The target is the symmetrical bis(5'-nucleosyl)-tetraphosphatase, an enzyme that splits Ap4A into two molecules of ADP. Its binding site here combines loops with short stretches of helix and is rich in arginines.

Target sequence: MTSPGTTAPVTRAYRRGVSDDQPPVPPTYVVGDVHGHRDGLADALRERGLLDSSDDWAGGEASLWFLGDFVDRGPDGIGVIDLVMRLEGQAEEAGGAVRTLLGNHEILLLGMYHFGDTDVPSDFGPRSFARSWQINGGLLADQDGLTPEHVEWLSTRPLLAEAAGHLLMHSDTMEYLDWGSTIDEVNETAGEILAGNDLAEWWDVWRRMTTRYAFRGPDGAEVAQSLMDQLGGERIVHGHSVIADQLGIHPTQIEEPYLYAGGKVLGIDGGLFVGGPCLVVELPYEPED

The starting design, our first template, is an 87-residue helical minibinder: MSSLLSREDEERLKEILQEAMRRLEGAPGSRDFRKIARSLIRQLDGYTVSQIREIIEKSEDKIPDGELYDELIDILDEAKKRERRRR

A model of the two together, with the target as the first chain:
Amino acid sequence: MTSPGTTAPVTRAYRRGVSDDQPPVPPTYVVGDVHGHRDGLADALRERGLLDSSDDWAGGEASLWFLGDFVDRGPDGIGVIDLVMRLEGQAEEAGGAVRTLLGNHEILLLGMYHFGDTDVPSDFGPRSFARSWQINGGLLADQDGLTPEHVEWLSTRPLLAEAAGHLLMHSDTMEYLDWGSTIDEVNETAGEILAGNDLAEWWDVWRRMTTRYAFRGPDGAEVAQSLMDQLGGERIVHGHSVIADQLGIHPTQIEEPYLYAGGKVLGIDGGLFVGGPCLVVELPYEPED
Amino acid sequence: MSSLLSREDEERLKEILQEAMRRLEGAPGSRDFRKIARSLIRQLDGYTVSQIREIIEKSEDKIPDGELYDELIDILDEAKKRERRRR
Repeated sequence: MTSPGTTAPVTRAYRRGVSDDQPPVPPTYVVGDVHGHRDGLADALRERGLLDSSDDWAGGEASLWFLGDFVDRGPDGIGVIDLVMRLEGQAEEAGGAVRTLLGNHEILLLGMYHFGDTDVPSDFGPRSFARSWQINGGLLADQDGLTPEHVEWLSTRPLLAEAAGHLLMHSDTMEYLDWGSTIDEVNETAGEILAGNDLAEWWDVWRRMTTRYAFRGPDGAEVAQSLMDQLGGERIVHGHSVIADQLGIHPTQIEEPYLYAGGKVLGIDGGLFVGGPCLVVELPYEPED
Repeated sequence: MSSLLSREDEERLKEILQEAMRRLEGAPGSRDFRKIARSLIRQLDGYTVSQIREIIEKSEDKIPDGELYDELIDILDEAKKRERRRR
């Protein structure tokens, strides 16, 4: 040990070498929007070593978070749900975790299931969950394949979570604060609405979850920080808003998640349904250079 | 059935709705949504709900996606709600 008064840079690696021999902390991964592309999801997870060649969990003690939007547009939303539910059980048995947030397309799927074509009042519509479901890429096969077990599982997923120092959400919106001032309050309030049968309350949740782009623009970092000051986390991770649309480029050009708002926000929706990648991202993410 | 609008008013209303949709695609934070709604109140002054619905129905198949359709209806409802409050 050097004497007091000597200043040398001490790195994390140096401290680790002295402190103990504990095994590394298991990694945490997040997955962007899937939209019914089961095989694309499986390929992306396999490439990361999280699935084996039989599509069984191979992530060991890792944590994996799906940020929602399993259904609509692509061909097999039910197959995506089935895979994720199976991995949840397998990861638990292995000492890891597979966890899921709701996306706005899951709320839309459930809204169609519960309410069908029941009118939502508007001066300018017609409006109903059935109509919105149809025009936003809903598939009859996903409704036909929906079981009571799927409905119960989806209906009990949270909107928000904190993991690995990150605030996780599907929709890049501030609307969560209308439901509470903590993650638990937001999840409880929205969860009570989605466990009920009030069409207007369901419609309100769905419309708020469709909003986007809260963290763009010159004040985006300040907006993101204010949300985290309320809800926790040191960086926001979200899906919902396709990176290619935000950048004004073709989805096939996307290779990385989108870190923006002064490093406070990470967008991970690669646009799988439009030919972009299924992004599977280890947290924390740091761009190369 | 006869149009509720002159040709000139029909074109004006189409332009108003198209501009609203462009702004919705480009900037839709909650604050910007409210700005667009306030602008719509002014631009839609003098048009009835029935006239606006006529143009929506005529334009429905030209709206690029369902999310934008839903947002257009949202912002029109918001604009009408705000107009009623000013009374």

Nothing here comes from the bench; the structures and all changes in binding are computed.

## Mutant 1: P28Q and D74S

The binder's Pro28, in a loop, rests on target Tyr213, while Asp74 in helix 4 forms salt bridges with target Arg127 and Arg207. Against the template, the predicted outcome is a loss. Gln28 hydrogen-bonds to the target's Gly217 backbone, and Ser74 keeps only a hydrogen bond to Arg127. Removing a negative charge from between two arginines is the likely cost.

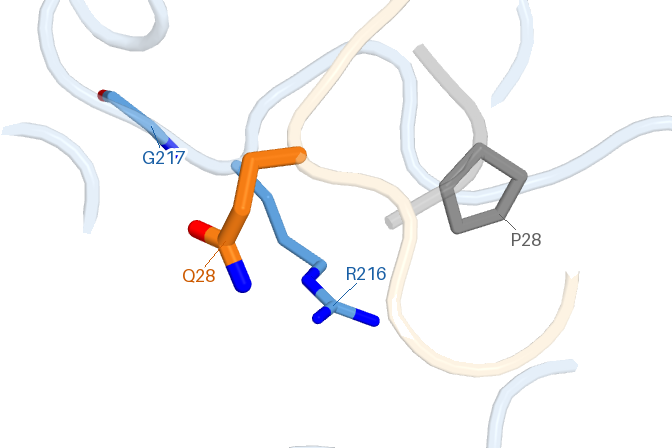
P28Q near target Arg216 and Gly217, with the old binder overlaid on the new pose; old side chains are gray, new ones orange and target residues blue. Only one of the repeated predictions is pictured each time, with dashes for its possible hydrogen bonds; the text counts only contacts that most of the models share.

## Mutant 2: I52T and L76R

The binder's Ile52 (helix 3) and Leu76 (helix 4) both lie against target Phe124. In this mutant, predicted binding is far weaker than in the template. No reliable pose emerges, so new contacts cannot be read, but polar and charged groups presumably make a poor pocket for a phenyl ring.

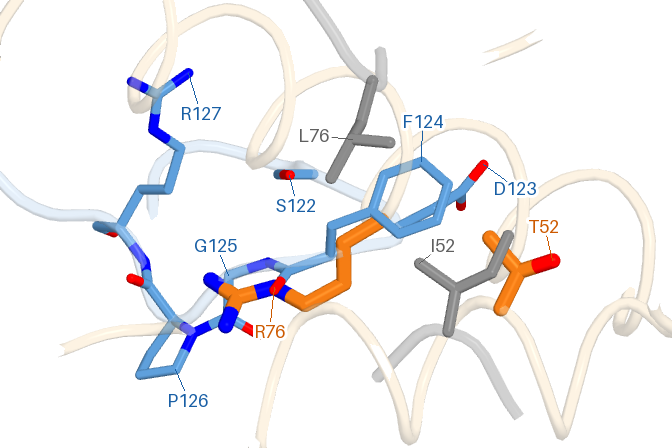
I52T and L76R overlaid on the earlier pose, beside the target loop from Ser122 to Arg127.

## Mutant 3: Y69F and K80V

In binder helix 4, Tyr69 touches target Ile135 and Lys80 touches Phe124. The modelled complex holds much less tightly than the template's, and the binder's placement is uncertain. Valine may be too short to cover the ring as lysine's methylenes do, though the missing tyrosine hydroxyl could also matter.

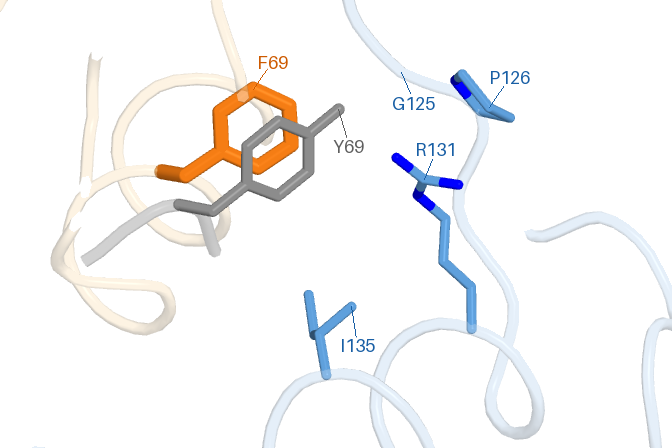
Y69F overlaid on the earlier pose, with target Gly125, Pro126, Arg131 and Ile135.

## Mutant 4: R53I and K80D

The binder's Arg53, in helix 3, hydrogen-bonds to the backbone of target Asp123, and Lys80 flanks Phe124. This mutant is predicted to underperform the template badly, with no trustworthy docking. Isoleucine cannot make that hydrogen bond, and Asp80 would put a short, charged group by the ring; either might contribute.

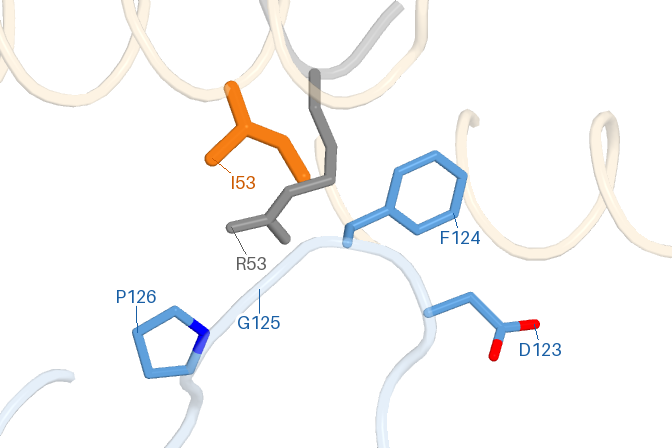
R53I with target Asp123, Phe124, Gly125 and Pro126.

## Mutant 5: D77Q and K80T

The binder's Asp77, in helix 4, hydrogen-bonds to target Ser122 and the Asp123 backbone, despite Asp123's like charge; Lys80 meets Phe124. Computed binding is impaired relative to the template. Both new side chains touch Phe124, but Gln77 makes neither hydrogen bond, and binder Asp70 loses its bond to target Asn136. These losses seem to outweigh any relief from repulsion.

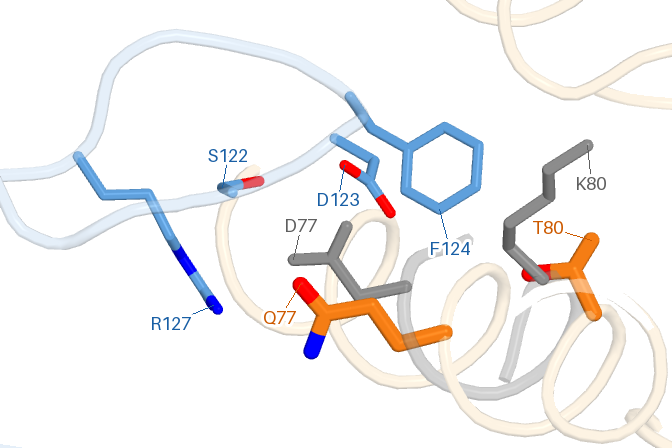
D77Q and K80T with target Ser122, Asp123, Phe124 and Arg127.

## Mutant 6: R53M and L76E

These edits replace binder Arg53, bonded to the target's Asp123 backbone, and Leu76, which borders Phe124. Swapping them in is expected to leave a far weaker binder than the template. The model finds no convincing pose. This is another charge at position 76, now of opposite sign, suggesting that the spot needs to stay nonpolar, although R53M may share the blame.

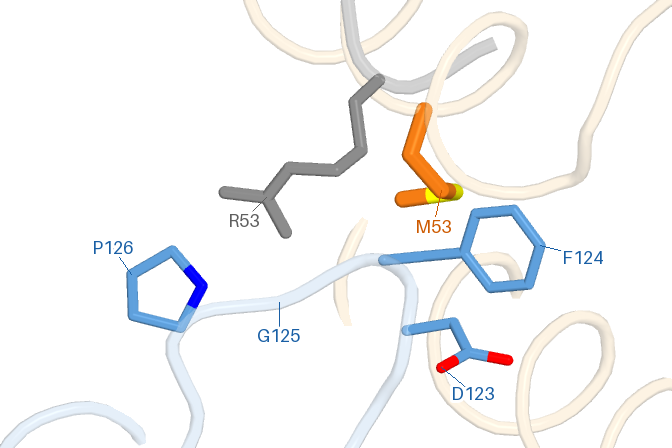
R53M overlaid on the earlier pose, with the target loop from Asp123 to Pro126.

## Mutant 7: P28Q and E60A

The binder's Pro28 sits against target Tyr213, and Glu60 in helix 3 forms a salt bridge with target Arg131. The predicted outcome is a gain over the template. Gln28 lies along both Tyr213 and Arg216, while Ala60 has no lasting contact with the target. The broader loop contact may help, and the Arg131 bridge appears dispensable, but the edits' shares cannot be separated. Both carry forward into the new template.

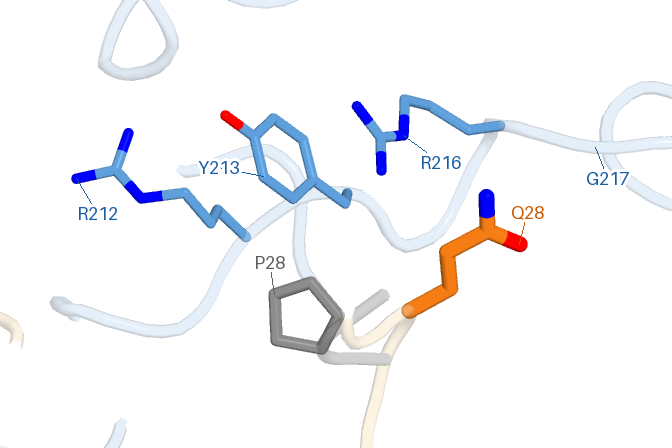
P28Q with target Arg212, Tyr213, Arg216 and Gly217.

## Mutant 8: V49G and G66S

The binder's Val49, in helix 3, leans on target Asp123 and Phe124, while Gly66 in helix 4 only grazes Ile135 and Asn136. Here the modelled association is much weaker than the template's. Gly49 scarcely reaches the target. Ser66 touches Ile135 and hydrogen-bonds to Asn136, but binder Glu67 and Asp70 lose their bonds to Asn136, and Tyr69 leaves Ile135. Serine may be displacing useful neighbors while glycine uncovers the ring.

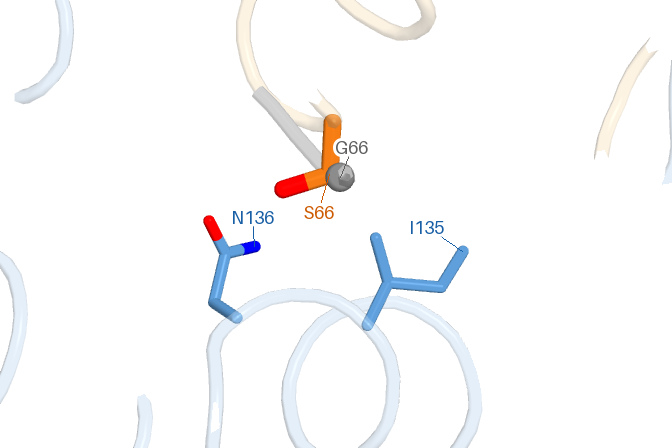
G66S with target Ile135 and Asn136.

## Mutant 9: I52K and R84V

The binder's Ile52 abuts target Phe124, and Arg84 in helix 4 pairs with target Asp123. This complex is predicted to hold far less tightly than the template's, and its geometry is unresolved. A charge in the ring's pocket and a missing salt bridge are both plausible causes.

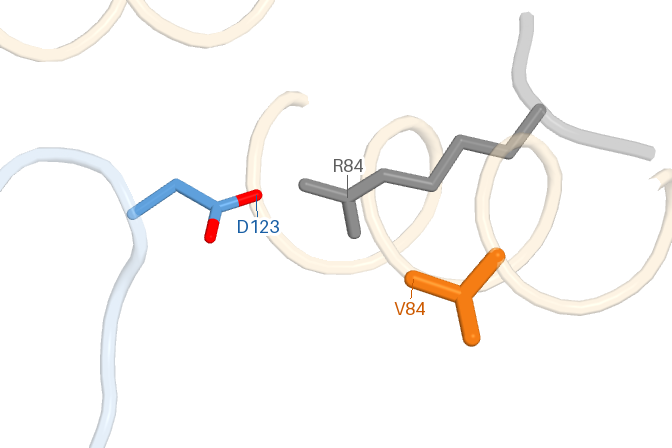
R84V overlaid on the earlier pose, beside target Asp123.

## Mutant 10: E25S and E71N

The binder's Glu25 (helix 1) just brushes target Tyr213, and Glu71 (helix 4) is equally peripheral to target Arg207. The mutant is predicted to outbind the template. Ser25 stays marginal, but Asn71 hydrogen-bonds to Arg207. Binder Gly29 gains a backbone-to-backbone bond with target Arg212, and binder Ser30 recovers a bond to target Glu175 seen in the starting design. These bonds may explain the gain, though neither edit is tested alone. Both join the template.

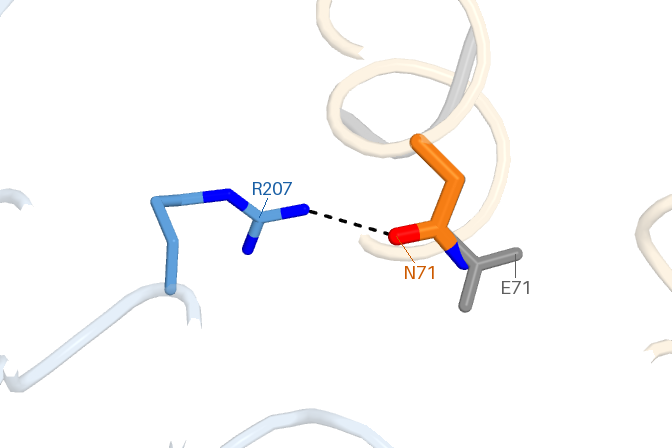
E71N with target Arg207.

## Mutant 11: V49I and R53A

In the current template, binder Val49 and Arg53 both rest against target Asp123 and Phe124. Predicted binding is severely impaired by the pair of edits. Ile49 keeps both contacts and Ala53 only Phe124. Further off, binder Gln28 loses its hydrogen bonds to the Tyr213 and Arg216 backbones, and Asp70 its bond to Asn136. The bulkier isoleucine may shift the binder, but the local contacts hardly explain so large a drop.

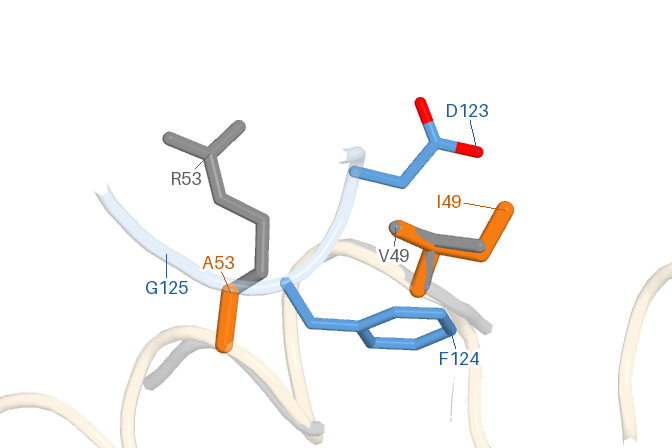
V49I and R53A with target Asp123, Phe124 and Gly125.

## Mutant 12: S30D and V49I

The binder's Ser30, in helix 2, hydrogen-bonds to target Glu175, and Val49 contacts Asp123 and Phe124. These edits should, by the model, leave a weaker binder than the template. Asp30 now puts one carboxylate beside another, a likely penalty. Ile49 keeps its contacts and Gln28 again loses its backbone bonds, so V49I is also suspect.

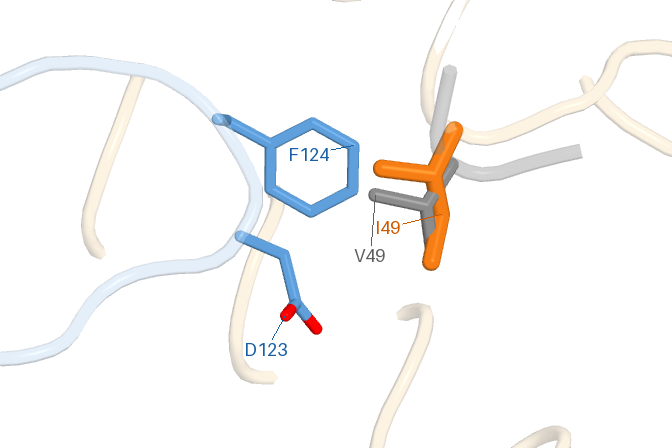
V49I with target Asp123 and Phe124.

## Mutant 13: R53A and D70E

The binder's Arg53 touches target Asp123 and Phe124. Asp70, in helix 4, holds target Arg127 by a salt bridge and a backbone hydrogen bond, and also bonds to Ser132 and Asn136. The predicted outcome is about a wash, and the template stays. Glu70 preserves that network and reaches target Trp206, while Ala53 retains Phe124. Gln28's backbone bonds disappear here too, as the loop finds other partners, so their loss alone probably does not account for mutants 11 and 12. Arg53 looks replaceable, unless D70E is compensating.

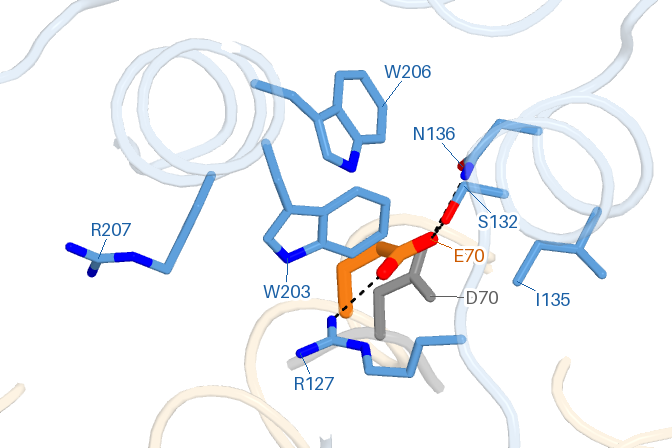
D70E among target Arg127, Ser132, Ile135, Asn136, Trp203, Trp206 and Arg207.

## Mutant 14: I56Y and I73Y

The binder's Ile56 (helix 3) and Ile73 (helix 4) both contact target Phe124, and Ile73 also meets Arg127. Computed binding is weaker than in the template. Both tyrosines keep these contacts, and Tyr73 adds hydrogen bonds to target Ser122 and the Gly125 backbone. However, binder Asp77 loses its bond to Ser122, Val49 leaves Asp123, and Gly29 lets go of Arg212. Two large rings probably crowd the pocket.

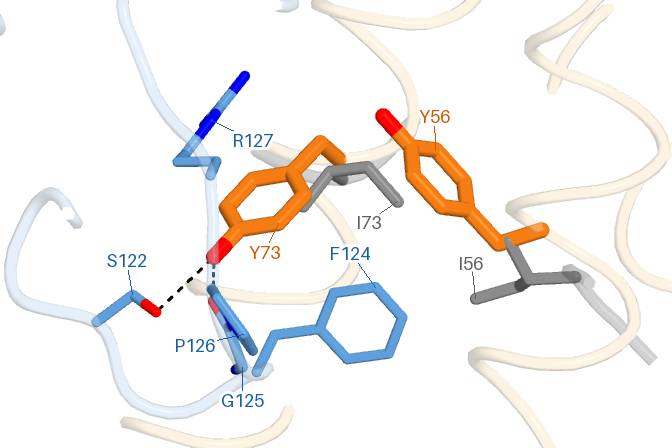
I56Y and I73Y with target Ser122, Phe124, Gly125, Pro126 and Arg127.

## What the target wants

The best design overall is mutant 10, which carries E25S, P28Q, E60A and E71N. It has a confidently modelled interface and is predicted to bind better than the starting design.

Final sequence: MSSLLSREDEERLKEILQEAMRRLSGAQGSRDFRKIARSLIRQLDGYTVSQIREIIEKSADKIPDGELYDNLIDILDEAKKRERRRR

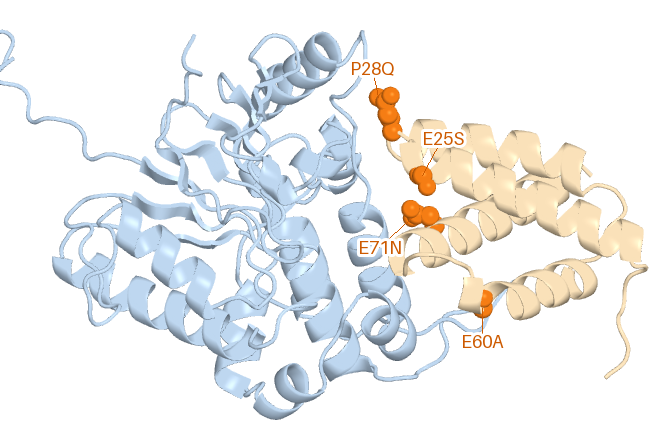
The final complex, with the target pale blue, the binder pale orange and side chains that differ from the start as orange spheres.

Since the edits all came in pairs, single-position preferences are inferences. The predictions favor a snug aliphatic pocket for target Phe124, built from binder Val49, Ile52, Ile56, Ile73 and Leu76 and edged by the long chain of Lys80. Around it, they favor acids at binder positions 70 (Asp or Glu) and 74 facing the target's arginines, Asp77 bonded to Ser122, and Arg84 opposite Asp123. At the margins, they favor neutral polar side chains: Gln28 along Tyr213 and Arg216, Ser30 by Glu175, and Asn71 by Arg207.

They disfavor polar or charged groups at 52 and 76, size changes at 49, paired tyrosines at 56 and 73, short side chains at 80, and an acid facing Glu175. New contacts that displace the existing bonds to target Ser122 or Asn136 also appear to be a poor trade.